# Fitting a minibinder to a TusD homolog

The target is a sulfurtransferase TusD homolog from Paraphotobacterium marinum, possibly a single domain of it: MLIVKYLLIINKASYNSQRIISSLLFAEALLKKDHIIDKVFFYADATTIANKNIYYSSDETNFLEKWVKLSKNYKFELHLCHTAASKRGIVESNTDYLDTNFILSGLSVMSESLLMVDRVVQF

The starting design is a 76-residue minibinder: RSIEEAVEELFDIVKDMLEDGEFPSPSAAYEGGLQIMITLYNRGFLSEDDMDKIIKAAKGDLDEMKDAILEFVKSR

Computed backbone of the complex, before any changes:
């Protein structure tokens, strides 16, 4: 069996919960098939996923929790575009706002991952 | 997937980010291109001399930088 290494990029999710759902389903499916996620990068409005103060009612999917659980179970990093997150008030100095399982990073980290993976998927 | 394909994808991402307003200016997007170039250098795809020539050829233009990078990675 060929093991495929992926970079996942999520950038247009804040007003379209379908894209967040699609990204989670895709990640779960590829991991179930024993493929590898190198990193997940959140850009633009998708960086707001890292806000630990977002309210989720009991019948809603908590996307932050889902991503963090996958990251811990399958040992891959969750990265936020530093510029996009900062524009949305998500900064390292505000630990009440930023979930610490997310890493603020730049294009160089994304570029390194993209150069080393087999496939890149954007949502 | 070849190094050429990866370079194309990286620059497409930077251009999409610029069009989507994630950079405050075209010069900020060009700095993103410089980060891609430096990553290629750190991974052994470009020499310091290659980077100097790429910067001179690009003259602050993102598409010109991509084209110059592609020339150097193909010749290696």

The site centers on a largely hydrophobic target helix running from L107 to M116. The binder's first helix meets it with L10, I13 and V14, and its second with Q35, T39, L40 and R43. Nearby, binder M17 rests on target Y43, while binder D20 and E22 form salt bridges with target K12 and R88.

The structures and binding effects described here may be plausible, but all are computed rather than measured. Each step starts from the best design so far, and residues belong to the binder unless labeled as the target's.

## Where the helices meet

The predicted effect of A6S+L10I+I13V+Q35H on binding is negative. Originally, L10 lies against target M110, S111 and L114, I13 meets target M110, and Q35 hydrogen-bonds to the target backbone. Moving a side-chain branch at position 10 and shortening position 13 may loosen that fit, but the variant cannot be placed reliably. The starting design stays.

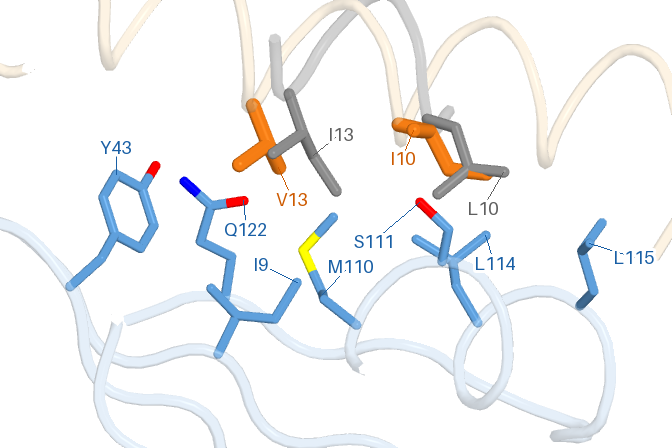
L10I and I13V near target M110, S111 and L114, with old side chains in gray, new ones in orange and target residues in blue. Each close-up shows one of several predicted models, with close polar atoms joined by dashes; a bond that most other predictions lack is treated as absent in the text.

Should the binder carry L10H+I13P+L40Q, its affinity is expected to fall sharply. No dependable structure emerges, though chemistry suggests reasons. Histidine and glutamine put polar groups where leucines covered target L114 and L115, and proline tends to break a helix. None of these substitutions is kept.

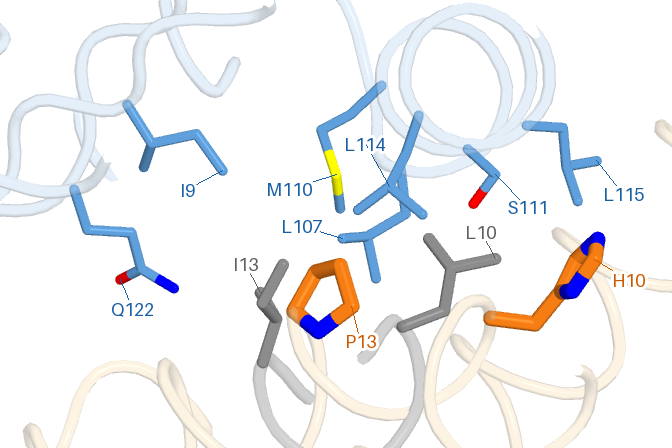
L10H and I13P, laid onto the earlier design's pose, near target M110 and L114.

According to the structural model, A6R+T39V increases binding. Where A6 only grazed target L114 and L115, arginine lies along both and hydrogen-bonds to the backbone of target L114, L115 and V117. This probably suits the end of a helix, where carbonyls are available to a donor. V39 keeps threonine's contacts with target S111 and E112 and adds target S108. Either substitution may contribute, and both carry forward.

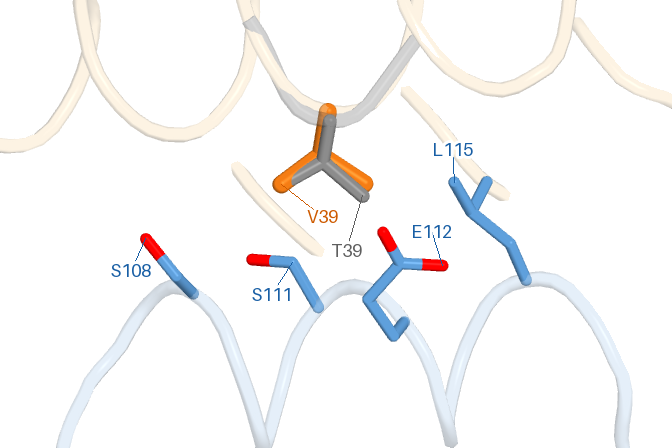
T39V beside target S108, S111 and E112.

Predicted affinity following I13L+I36Y drops far below that of the best design so far. I13 had nestled against target I9 and M110, while I36 just brushed target S111. Leucine's different branching or tyrosine's bulk could disturb the packing, but the variant's placement is too uncertain to tell. Both isoleucines stay.

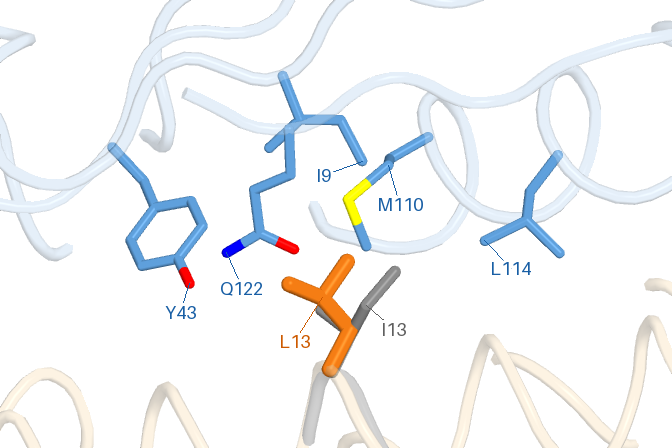
I13L near target I9 and M110.

## Along the binder's first helix

After R6I+E9F+G32L, the binder is predicted to hold the target far more loosely. I6 still touches target L114 and L115, but its side chain cannot make arginine's hydrogen bonds. F9 reaches beyond target L114 to target I9, V120 and Q122, and L32 settles against target L107. The added hydrophobic contact apparently fails to offset lost bonds or crowding, and the set is dropped.

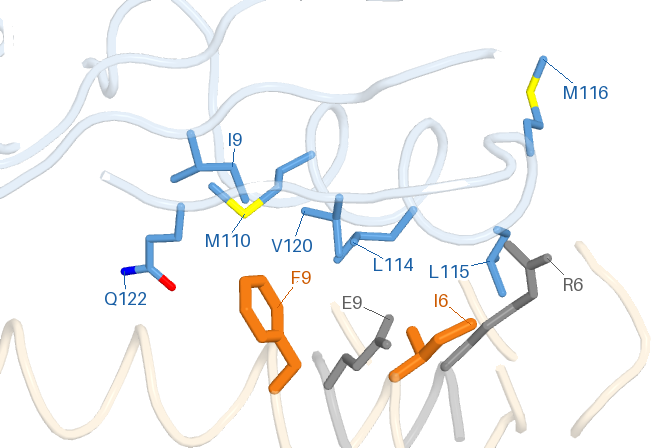
R6I and E9F with target I9, L114, L115 and V120.

In silico, the I3L+R6Y+G32L variant's affinity declines steeply, so it too is discarded. I3 and G32 had made only glancing contact, with target L115 and L107 respectively, and the new contacts cannot be trusted. Like the previous step, this one both removes R6 and enlarges G32, so the two possible causes remain entangled.

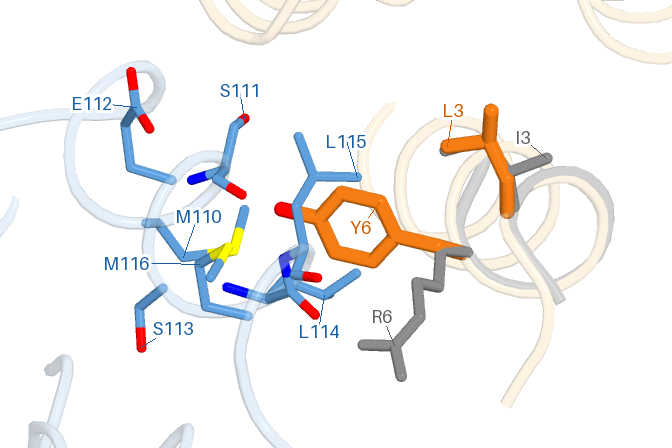
R6Y and I3L, overlaid on the earlier design's pose, near target L114 and L115.

The computed effect of R6H+V14E+M17A is strongly negative. Histidine lacks arginine's reach, glutamate puts a charge where V14 met target L107, and alanine removes most of the side chain that rested on target Y43. With no reliable complex to inspect, any of these could be responsible. The best design so far stands.

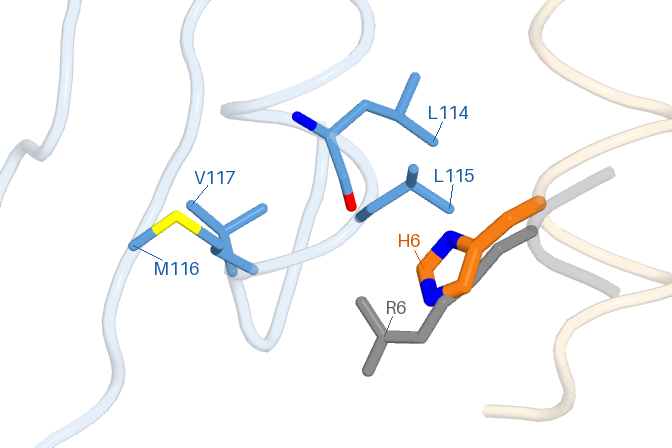
R6H beside target L114, L115 and V117.

Should the binder carry L10V+I13M, its modelled affinity will fall a long way. The shorter V10 loses target M110, while M13 keeps target I9 and M110 and spreads to target Y43 and Q122. R6 also loses its hydrogen bond to target L114. A longer neighbor does not seem to make up for trimming position 10, and the pair is set aside.

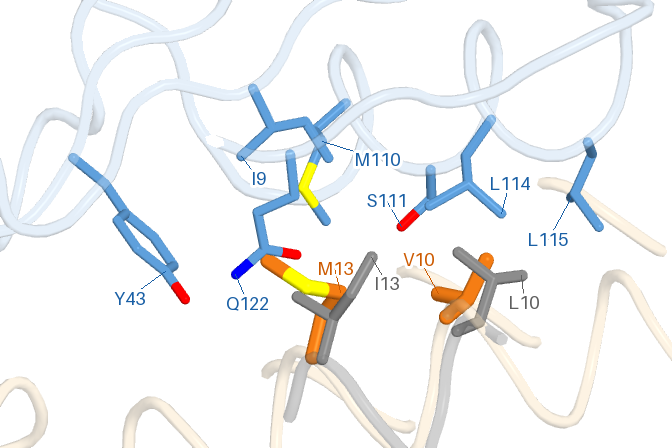
L10V and I13M among target I9, Y43, M110 and L114.

## The loop and the flanking contacts

According to the structural model, E9M+E22D+Q35E strengthens binding. M9 offers an uncharged, flexible chain to target L114 and V120, plausibly a better match than glutamate. D22 retains the salt bridge to target R88, trades a hydrogen bond with target K87 for one to the backbone of target A44, and also touches target A84. E35 gives up glutamine's bond to target S108. All three carry forward, their separate effects unknown.

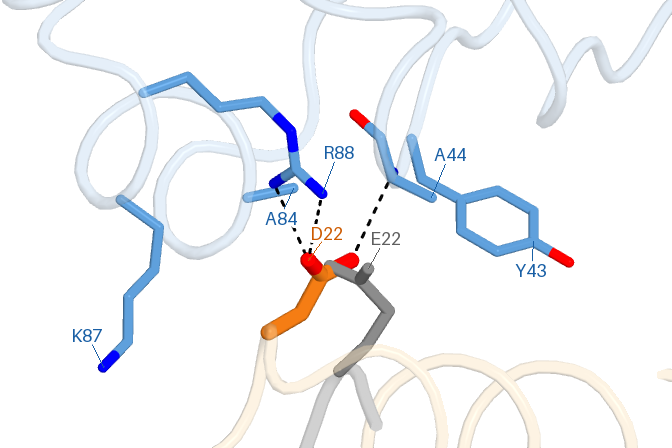
E22D with target A44, A84, K87 and R88.

Following L10K+M17E+F23M+I36V, predicted affinity decreases greatly. K10 hydrogen-bonds to target S111 but leaves target L114 and L115 for target L107 and M110. E17 keeps target Y43 but loses target C81, and M23 loses phenylalanine's contact with target T83. Placing charges against this largely nonpolar surface is a likely cost, and the variant is dropped.

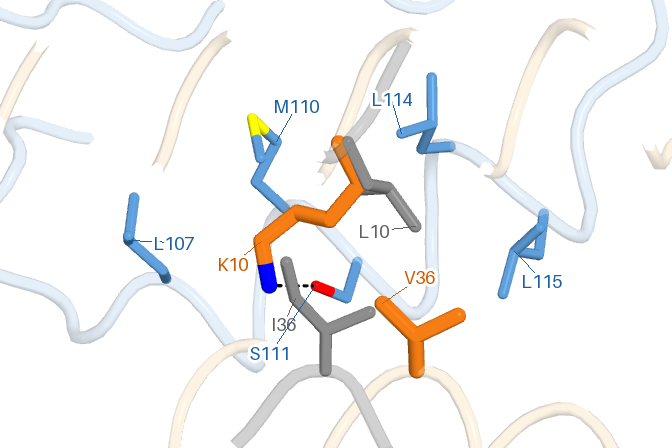
L10K and I36V near target L107, M110, S111 and L115.

After R1M+E8R+D20K+G33M, the binder is expected to grip the target more tightly. R1 has no stable contact by this stage, whereas M1 rests on target V120. K20 sits more fully against target A44 than aspartate did, though near the like charge of target K12. R8 and M33 make no lasting target contact, and M17 gains target L107. Extra hydrophobic packing may explain the gain, and all four substitutions are kept.

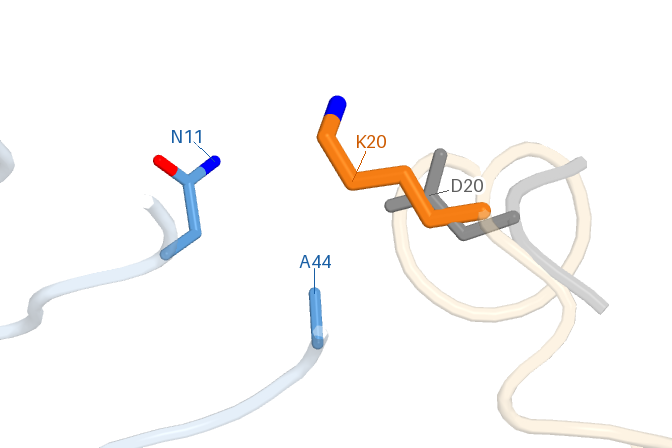
D20K beside target N11 and A44.

In silico, affinity with K20E+F23L+I36V+R43K declines relative to this new best design. E20 still touches target A44 and removes the like-charge pairing, but K43 loses arginine's salt bridge to target E112 and only skims target M116. L23 drifts out of contact, and R6 loses its bond to target L115. These losses may outweigh V36's closer fit to target S111. Nothing carries forward.

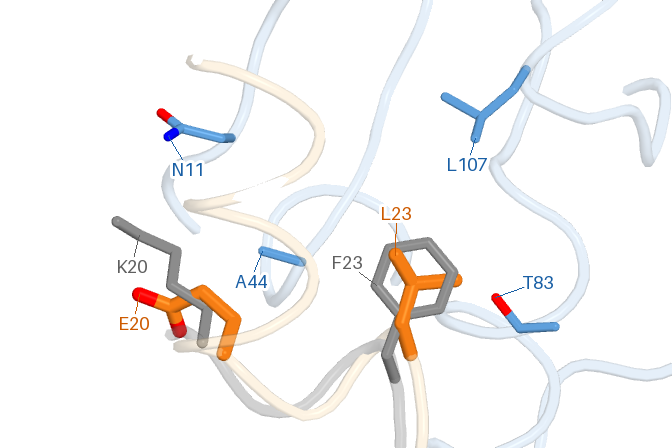
K20E and F23L with target A44, T83 and L107.

## Around the charged rim

The predicted effect of P24E+S25N is neutral. E24 forms a salt bridge with target K87, which proline hardly reached, while position 25 stays off the target. Exposed charges already interact well with water, so pairing them may bring little net benefit. The design is left unchanged.

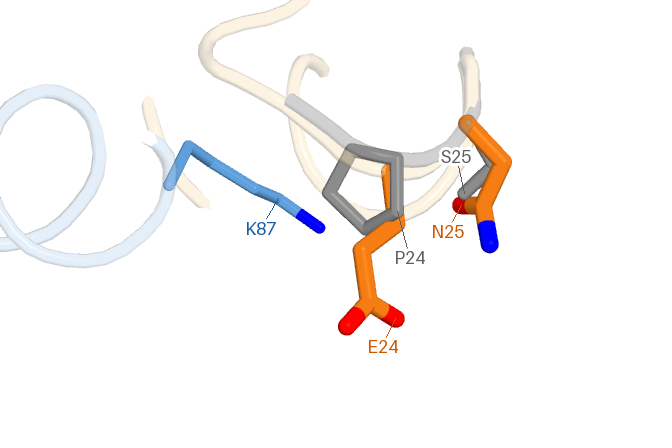
P24E and S25N near target K87.

Should the binder carry R43F+A58S, its computed affinity will hold about steady. Phenylalanine gives up the salt bridge but lies against target E112, L115 and M116, while L10 loses target L115. Position 58 makes no stable target contact. Nonpolar packing seems roughly to replace the charge pair, and the substitutions are not adopted.

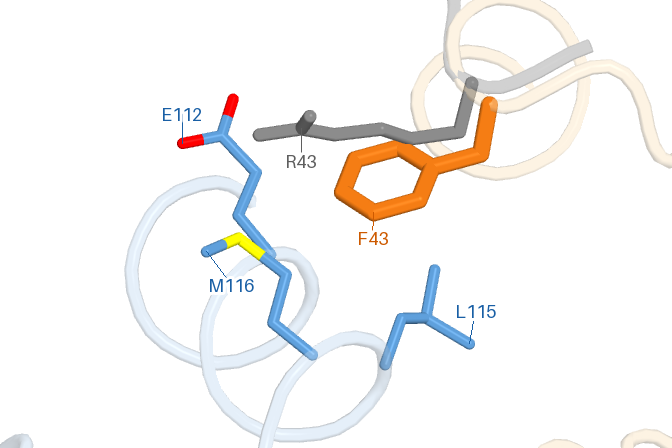
R43F against target E112, L115 and M116.

According to the structural model, D16S+K20I+D22F+G32S greatly decreases binding. Serine loses D16's hydrogen bonds to target N11 and Y43, and I20 scarcely reaches target A44. F22 touches target A84 and bonds through its backbone to target K87, but forfeits the salt bridge to target R88 and the bond to target A44. Dismantling this polar network is a plausible cause, and the set is discarded.

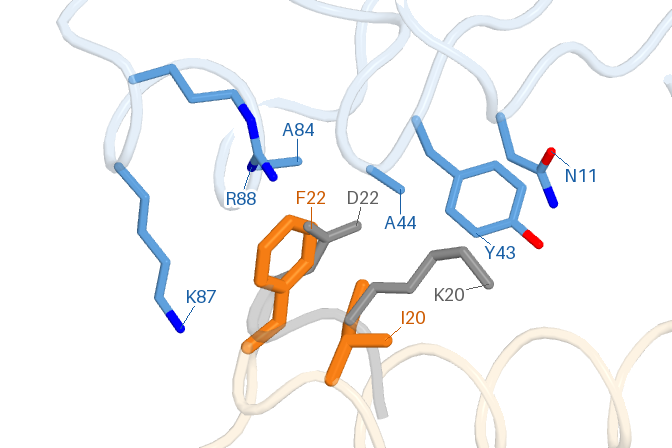
D22F and K20I among target A44, A84, K87 and R88.

Predicted affinity following R43F+D50Q+K53A is roughly maintained. F43 again exchanges the salt bridge for packing on target E112, L115 and M116, while positions 50 and 53 in the third helix stay out of contact. This supports the idea that position 43 accepts either chemistry. The best design so far is retained.

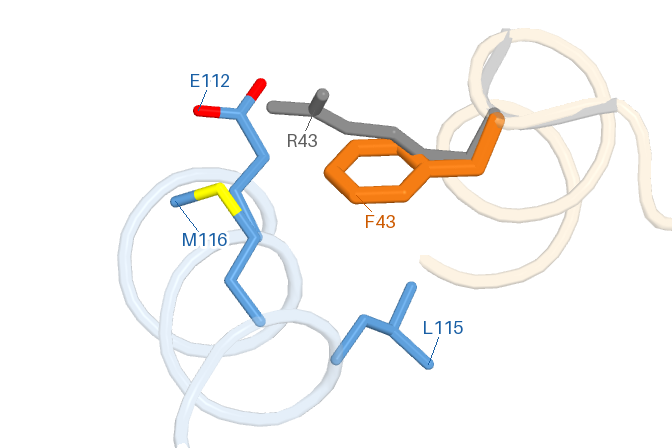
R43F alongside target E112, L115 and M116.

## The interface as a whole

The best design overall carries R1M+A6R+E8R+E9M+D20K+E22D+G33M+Q35E+T39V and is predicted to bind far better than the start: MSIEERVRMLFDIVKDMLEKGDFPSPSAAYEGMLEIMIVLYNRGFLSEDDMDKIIKAAKGDLDEMKDAILEFVKSR

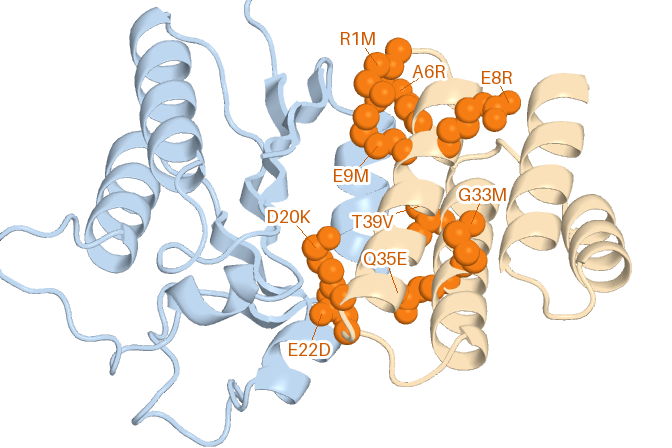
The final complex, with the target in pale blue, the binder in pale orange and side chains that differ from the start as orange spheres.

Because substitutions came in groups, lessons about single positions are inferences. The predictions favor a closely fitted hydrophobic center, with L10, I13 and M17 covering target Y43, L107, M110, L114 and L115, and V39 and L40 alongside. Methionines at positions 1 and 9 extend this surface to target V120.

Around that center, they favor specific polar partners: arginine at position 6 for the backbone at the end of the target helix, aspartate at 16 for target N11 and Y43, and aspartate at 22 for target A44 and R88. Arginine and phenylalanine serve about equally at 43, and an added salt bridge to target K87 brings no evident gain.

The predictions argue against charges or proline in the hydrophobic center. Every variant that replaces R6, L10, I13 or M17, enlarges G32 or alters I36 is predicted to bind more weakly, even when the swaps look conservative, which suggests that this site needs matching shape as well as matching chemistry.